A protein surface that mixes charged side chains with exposed aromatic rings poses an awkward chemical problem. A binder has to cover the greasy parts while offering a partner to each polar group it takes out of water. The helices and loops of this site, on a winged helix family transcriptional regulator from an unclassified Nocardioides, form such a surface, and the binder is a nanobody.

The target, possibly one domain of the full protein: MIEVQEIRLDPDARRTWRGDDEVVLSRKEFDLVHCLMVHAGDIVSRDDLMREVWHTTFWTSSKTIDVHLGWVRRKLGDDSRHPHLITTVRGQGLRFETQDHRVPG

The starting nanobody: QVQLVETGGGLVQPGGSLKLSCAASGSIFPIDDAGWYRQAPGKQRELVATMNDFGDTYSEDSVKGRFTISRDNAKNTVYLQMNSLKPEDTAVYYCNADFEGLPPVDYWGQGTQVTVSS

Every structure and outcome described here comes from computation, and none has been measured. Residues are numbered sequentially along each chain, without an antibody numbering scheme. Each variant is made from, and compared with, the template, meaning the best design so far.

Q: In the nanobody's CDR2, Asn52 hydrogen-bonds to the target's Glu29 and rests against its Trp71. What does N52R do?

A: Computed binding goes down sharply, and no reliable bound arrangement emerges. Arginine could in principle pair with a glutamate, but it is probably too long for this spot.

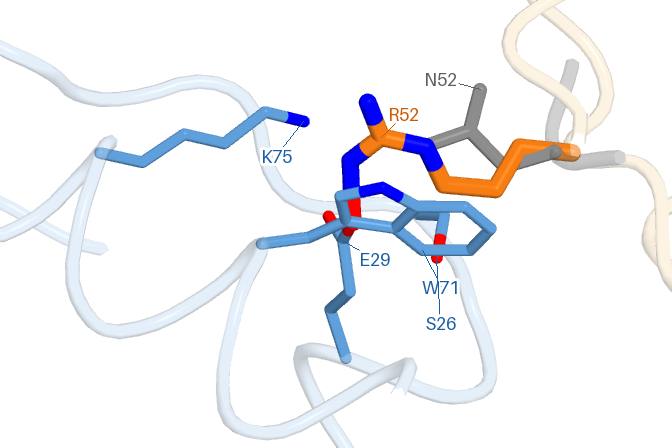
N52R near the target's Ser26, Glu29, Trp71 and Lys75, with the old side chain in gray, the new one in orange and target residues in blue. Each close-up shows one of several predicted models, with close polar atoms joined by dashes; the description keeps to bonds found in a majority of the models.

Q: Phe54, also in CDR2, lies against the target's Val24, Leu25 and Lys75. How does F54I fare?

A: It is predicted to strengthen binding and becomes the template. Ile54 contacts the target's Val24 and Ser26, and the neighboring nanobody residue, Asp53, gains a hydrogen bond to the backbone of target Arg27. A compact aliphatic group may let the loop settle better than a ring does.

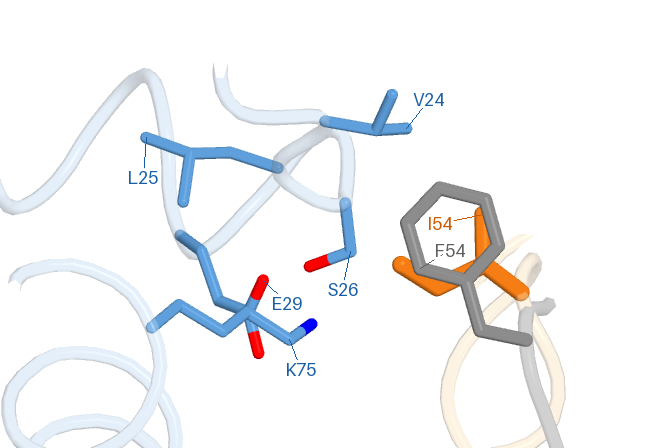
F54I beside the target's Val24, Leu25, Ser26 and Lys75.

Q: Asp56 in CDR2 touches the target's Trp71 and forms salt bridges with Arg74 and Lys75, but sits near the like-charged Glu29. What follows from D56S?

A: The variant is predicted to bind more weakly. Serine keeps only the Trp71 contact, which suggests that the salt bridges are worth more than the repulsion costs.

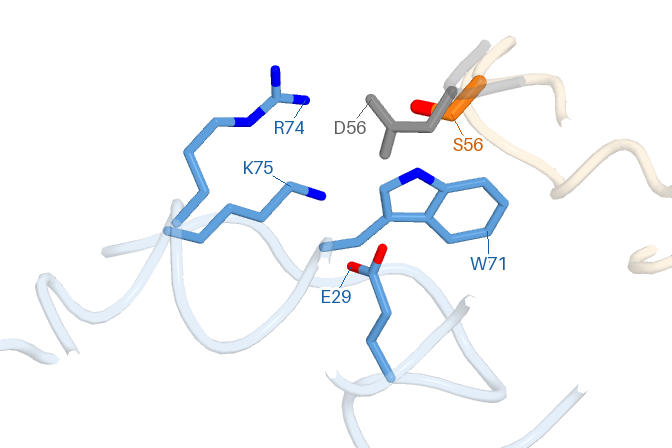
D56S with the target's Glu29, Trp71, Arg74 and Lys75.

Q: Asp53 in CDR2 leans on the target's Ser26 and hydrogen-bonds to the backbone of Arg27. What about D53Y?

A: This edit is computed to be unfavorable. Tyrosine still reaches Ser26 but loses the hydrogen bond, probably because its ring cannot put an acceptor where the short carboxylate does.

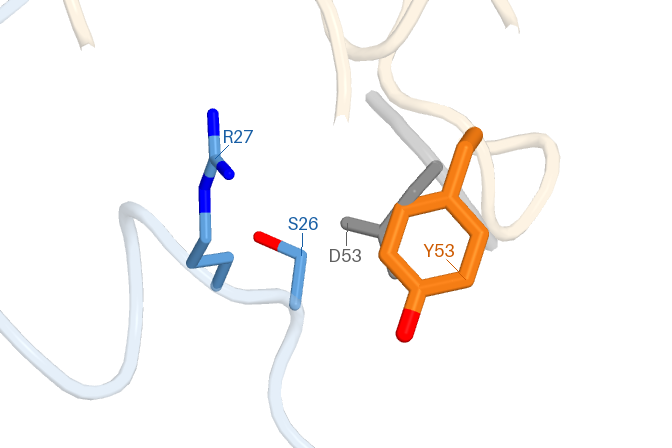
D53Y next to the target's Ser26 and Arg27.

Q: Asp32 in CDR1 forms a salt bridge with the target's Arg27, while Asp53 bonds to that residue's backbone and Asp56 pairs with Arg74 and Lys75. What happens with D32E + D53T + D56S?

A: Computed binding falls steeply, and the complex can no longer be modelled with confidence. D56S is already unfavorable alone, and disturbing both partners of Arg27 may add to the damage, though the shares cannot be separated.

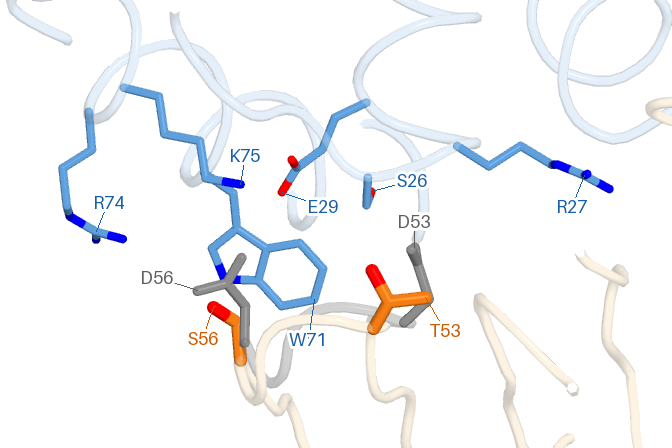
D53T and D56S with the target's Ser26, Arg27, Trp71, Arg74 and Lys75.

Q: The nanobody's Asn52 now touches the target's Ser26 as well as Trp71, and still bonds to Glu29. How does N52M compare?

A: It is far inferior by the score, with no dependable docking. Methionine is uncharged, so arginine's charge cannot be the whole problem at this position. Extra length and the loss of the amide are plausible causes common to both.

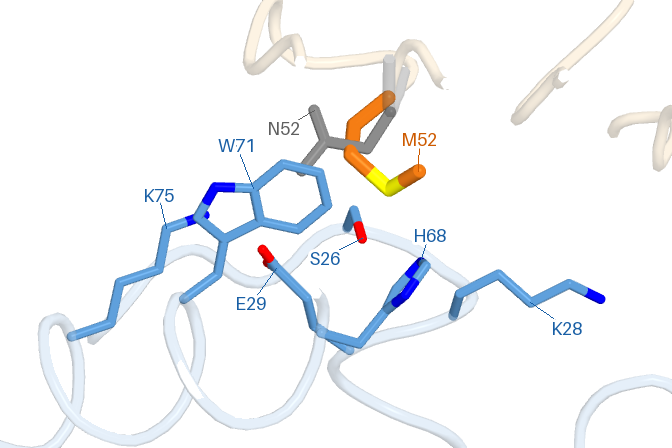
N52M among the target's Ser26, Glu29, His68 and Trp71.

Q: Asp106 in CDR3 only grazes the target's Trp54 in this template. What does the charge reversal D106K do?

A: Computed binding is essentially unchanged, and the template keeps aspartate. Lys106 makes no lasting contact with the target, so it can probably stay in water.

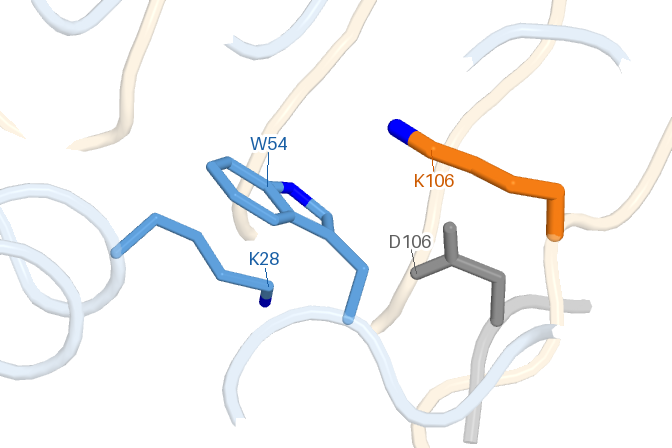
D106K near the target's Lys28 and Trp54.

Q: Thr50 in CDR2 lightly brushes the target's Val67 and Trp71. What comes of T50W?

A: The edit is predicted to weaken binding. The indole makes only faint contact with the target's His68 and Trp71. Some packing appears elsewhere, but the nanobody's Asp33 loses its hydrogen bond to His68 and its Asp56 loses the salt bridge to Arg74. The added bulk seems to displace useful polar pairs.

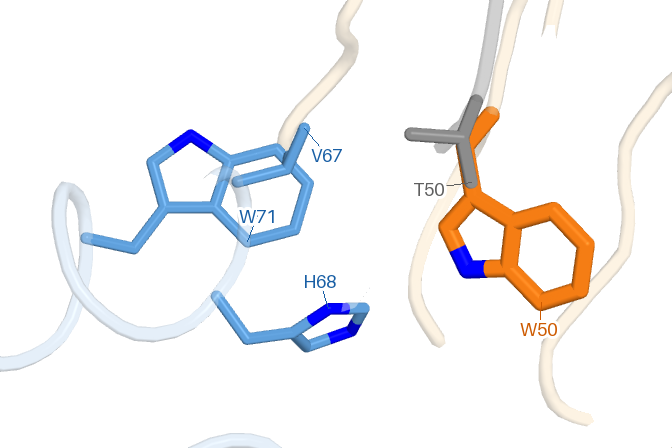
T50W facing the target's Val67, His68 and Trp71.

Q: Asp98 in CDR3 forms a salt bridge with the target's Lys28. What is the effect of D98E?

A: Computed binding goes down. Glutamate makes the same salt bridge, so the contacts do not explain the loss. Holding a longer, more flexible side chain in place may cost more.

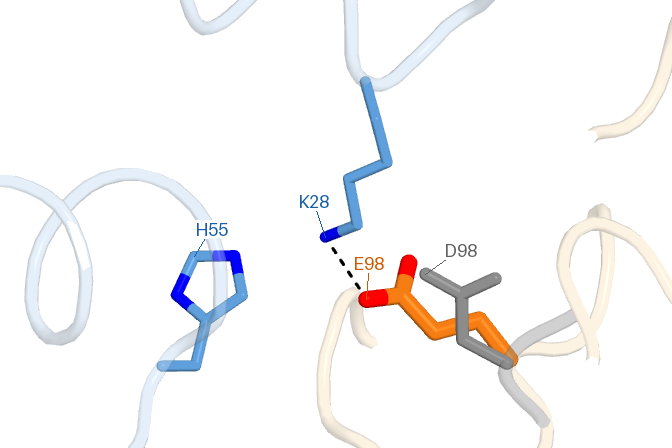
D98E with the target's Lys28 and His55.

Q: The nanobody's Ile54 sits against the target's Val24 and Ser26. How does I54Y turn out?

A: It is inferior by the score. Tyrosine retains only Val24, and the nanobody's Asp53 loses its hold on target Ser26 and the Arg27 backbone. Gains elsewhere do not compensate. Isoleucine now outranks both phenylalanine and tyrosine, suggesting that a ring seats this loop poorly.

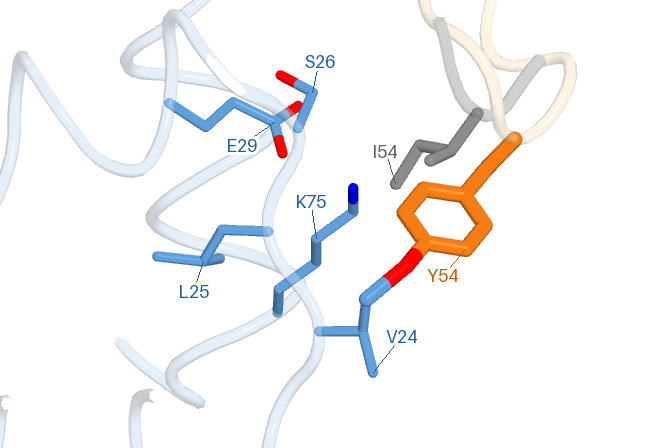
I54Y beside the target's Val24, Leu25 and Ser26.

Q: Ile54 contacts the target's Val24 and Ser26, Thr57 in CDR2 skims its Trp71, and Leu102 in CDR3 has no persistent partner. What does I54L + T57H + L102D give?

A: This variant is predicted to bind much more tightly, and all three edits enter the template. Leu54 spans the target's Val24, Leu25 and Ser26, while His57 and Asp102 are as peripheral as the residues they replace. In the nanobody framework, Tyr37 gains contact with target Trp59 and Arg45 with target Phe58. The nanobody's Asp32 trades its salt bridge with Arg27 for a bond to that residue's backbone, and its Asn52 lets go of Glu29 and Trp71. The whole nanobody appears to shift, and no single edit can take the credit.

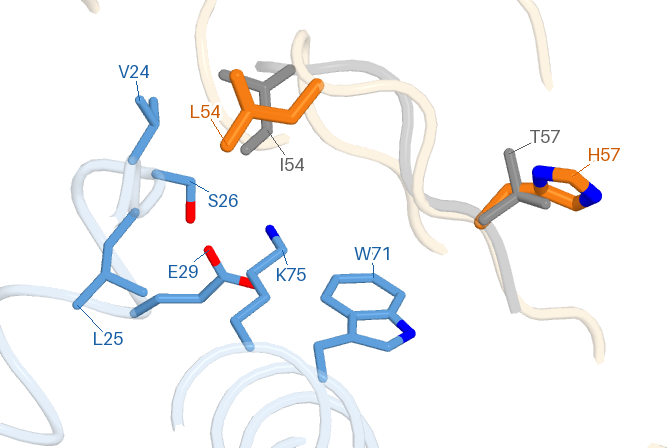
I54L and T57H with the target's Val24, Leu25, Ser26 and Trp71.

Q: Asp33 in CDR1 touches the target's Lys28 and bonds to His68. Tyr58 in CDR2 bonds to target Lys63 and lies on Val67, and Phe99 in CDR3 bonds through its backbone to target Arg27. What about D33E + Y58V + F99L?

A: The combination is computed to be strongly unfavorable. Glu33 preserves its contacts, but Val58 keeps only Val67 and Leu99 hardly reaches Arg27. Framework hydrogen bonds to the target's Thr56 and Trp59 also vanish. Losing tyrosine's reach and hydroxyl is a plausible cause, though it is not isolated.

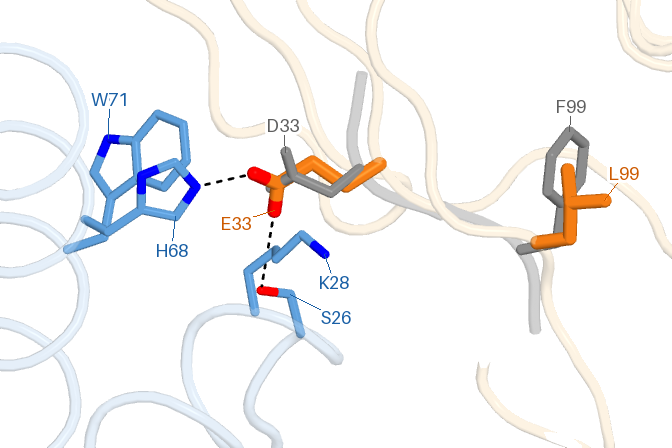
D33E and F99L near the target's Ser26, Lys28, His68 and Trp71.

Q: In the current template, the nanobody's Asp106 forms a salt bridge with the target's Lys28 and touches Trp54 and His55. What does D106R do?

A: Predicted binding weakens. Arginine keeps the aromatic contacts but puts a positive charge next to Lys28, probably turning attraction into repulsion. Lysine is tolerated in the earlier template, where there is no salt bridge here to lose.

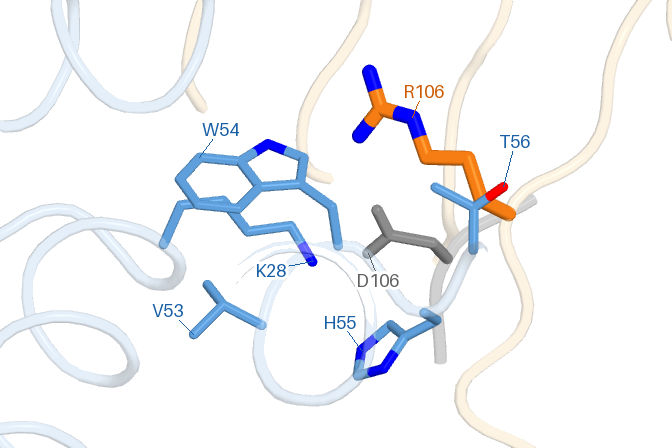
D106R with the target's Lys28, Trp54 and His55.

Q: The nanobody's Asn52 is now in contact with only the target's Ser26. How does N52L fare?

A: Computed binding drops a long way. Leucine adds contact with the target's Glu29 and Trp71, but the nanobody's Asp32 loses its bond to the Arg27 backbone and its Asp33 the bond to His68. A greasy group against a carboxylate is likely a poor trade, however much surface it touches.

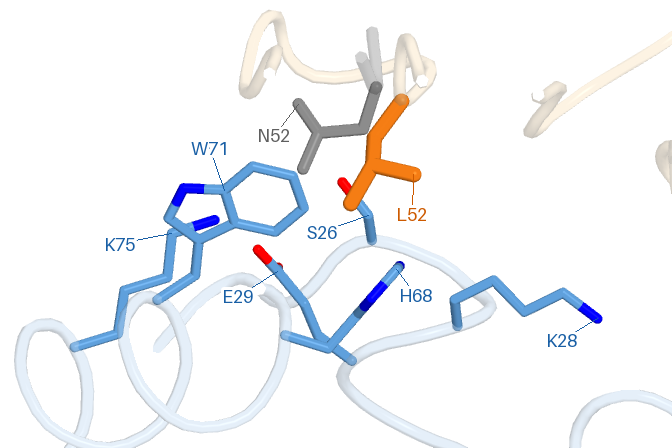
N52L among the target's Ser26, Glu29, His68 and Trp71.

Q: On the nanobody, Asp33 bonds to the target's His68, Asn52 meets Ser26, and Asp56 pairs with Arg74 and Lys75. What results from D33W + N52L + D56W?

A: The variant is far inferior by the score and yields no trustworthy complex. N52L is very unfavorable by itself, so the tryptophans cannot be judged separately, although both put bulk in place of a carboxylate with a polar partner.

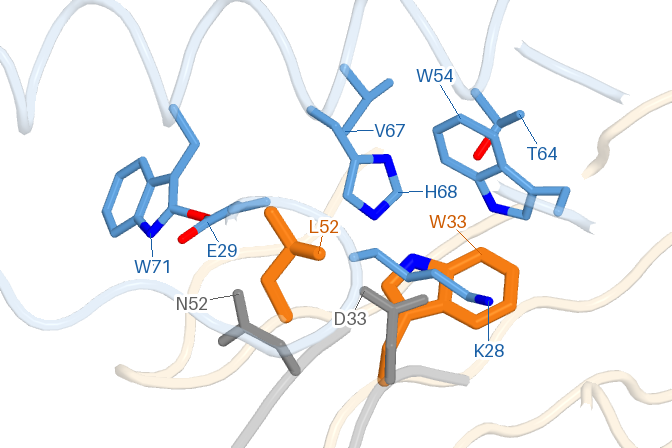
D33W and N52L with the target's Lys28, Glu29, His68 and Trp71.

Q: Asn52 of the nanobody rests on the target's Ser26. What does N52D, a change of charge with little change of shape, do?

A: It is predicted to weaken binding greatly. Aspartate gains a salt bridge with the target's Lys75 but lies close to the negative Glu29, and framework contacts with target Trp59 are lost. Taken together, the variants at this position suggest a need for something small, polar and neutral.

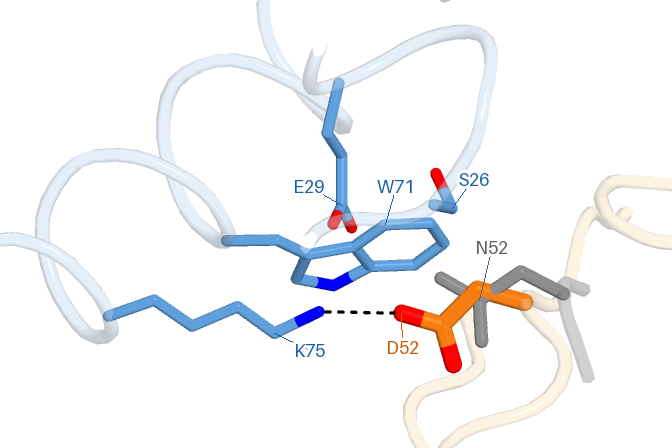
N52D near the target's Ser26, Glu29 and Lys75.

Q: The nanobody's Asp33 contacts the target's Lys28 and hydrogen-bonds to His68. What follows from D33L?

A: This variant is predicted to bind more weakly. Leucine touches both residues but cannot make the hydrogen bond, which is the likely cost. The nanobody's Tyr37 also slips off target Trp59 and Thr64.

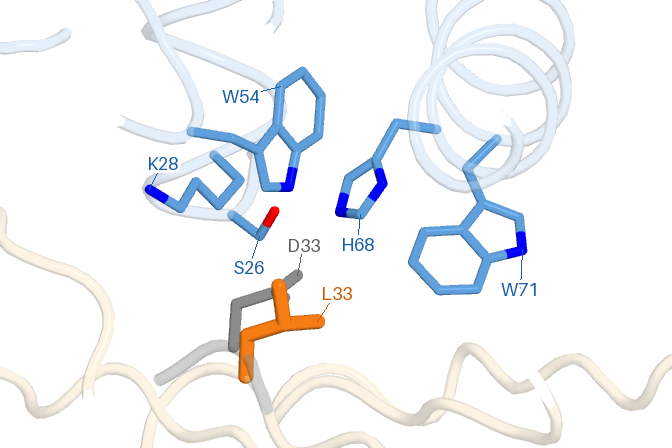
D33L beside the target's Lys28 and His68.

Q: The nanobody's Leu54 covers the target's Val24, Leu25 and Ser26, His57 brushes Trp71, and Pro103 in CDR3 just reaches Arg27. What happens with L54I + H57T + P103D?

A: Computed binding goes down markedly. Ile54 and Thr57 keep the same contacts, while Asp103 finds no stable partner. The framework loses packing against the target's Phe58 and Trp59, and the nanobody's Asp32 loses its bond to Arg27. The two reversions may undo the earlier shift, or removing proline may loosen CDR3, and this variant cannot distinguish the two.

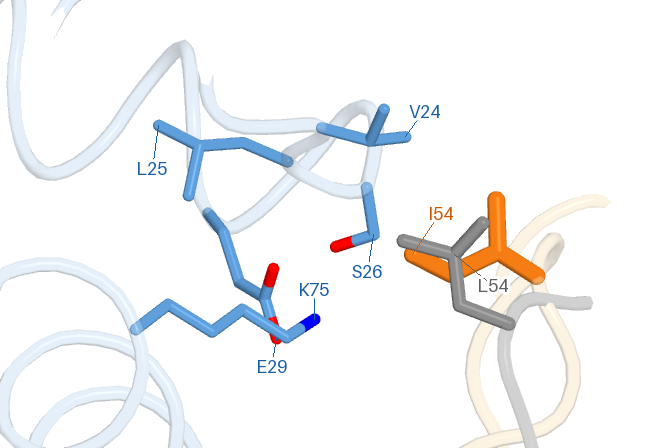
L54I with the target's Val24, Leu25 and Ser26.

Q: With the nanobody's Asp33 against the target's Lys28 and bonded to His68, what is the effect of D33N?

A: Computed binding stays about level, and aspartate is retained. Asparagine keeps the Lys28 contact and the His68 hydrogen bond. Set beside leucine, this suggests that hydrogen bonding matters more here than charge.

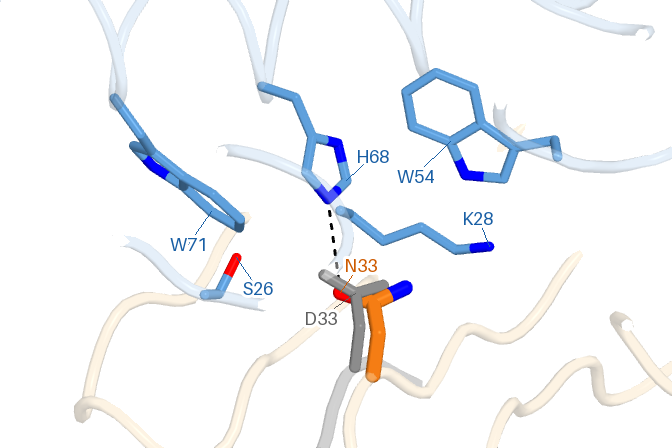
D33N next to the target's Lys28 and His68.

The best design overall carries F54L + T57H + L102D relative to the start. It is predicted to bind much more tightly than the starting nanobody, and its interface is modelled with confidence.

The final sequence: QVQLVETGGGLVQPGGSLKLSCAASGSIFPIDDAGWYRQAPGKQRELVATMNDLGDHYSEDSVKGRFTISRDNAKNTVYLQMNSLKPEDTAVYYCNADFEGDPPVDYWGQGTQVTVSS

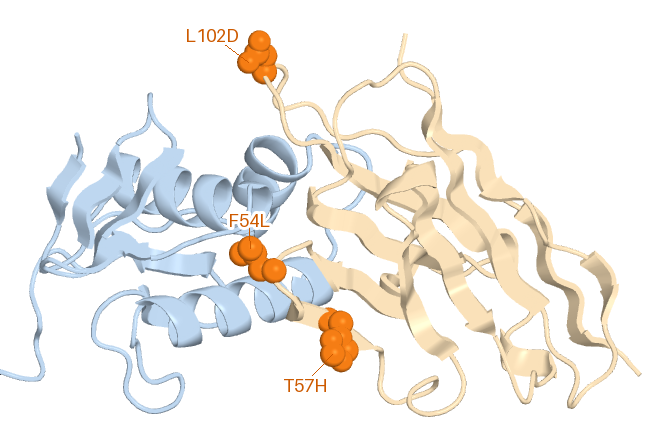
The whole final complex, with the target in pale blue, the nanobody in pale orange and side chains that differ from the start as orange spheres.

For this target, the predictions favor short acidic side chains facing its basic ones. The nanobody's Asp98 and Asp106 engage the target's Lys28, Asp56 engages Arg74 and Lys75, and Asp32 and Asp53 bond to the Arg27 backbone in one template or another. Opposite target His68, nanobody position 33 does well with a short hydrogen-bonding residue, either aspartate or asparagine. Position 52, near target Glu29, is the least forgiving, and asparagine outranks every replacement tried.

Over the target's Val24, Leu25 and Ser26, the predictions favor an aliphatic residue at nanobody position 54, with leucine present in the best design alongside His57 and Asp102. The nanobody's Tyr58 against target Lys63 and Val67 looks worth keeping, as do framework residues Tyr37, Arg45 and Trp108 around target Phe58 and Trp59, although none is tested alone. On the nanobody, the predictions argue against aromatic rings at positions 50, 53 and 54, a larger or charged residue at 52, a longer acid at 98, arginine at 106, and trading a paired polar group for a greasy one.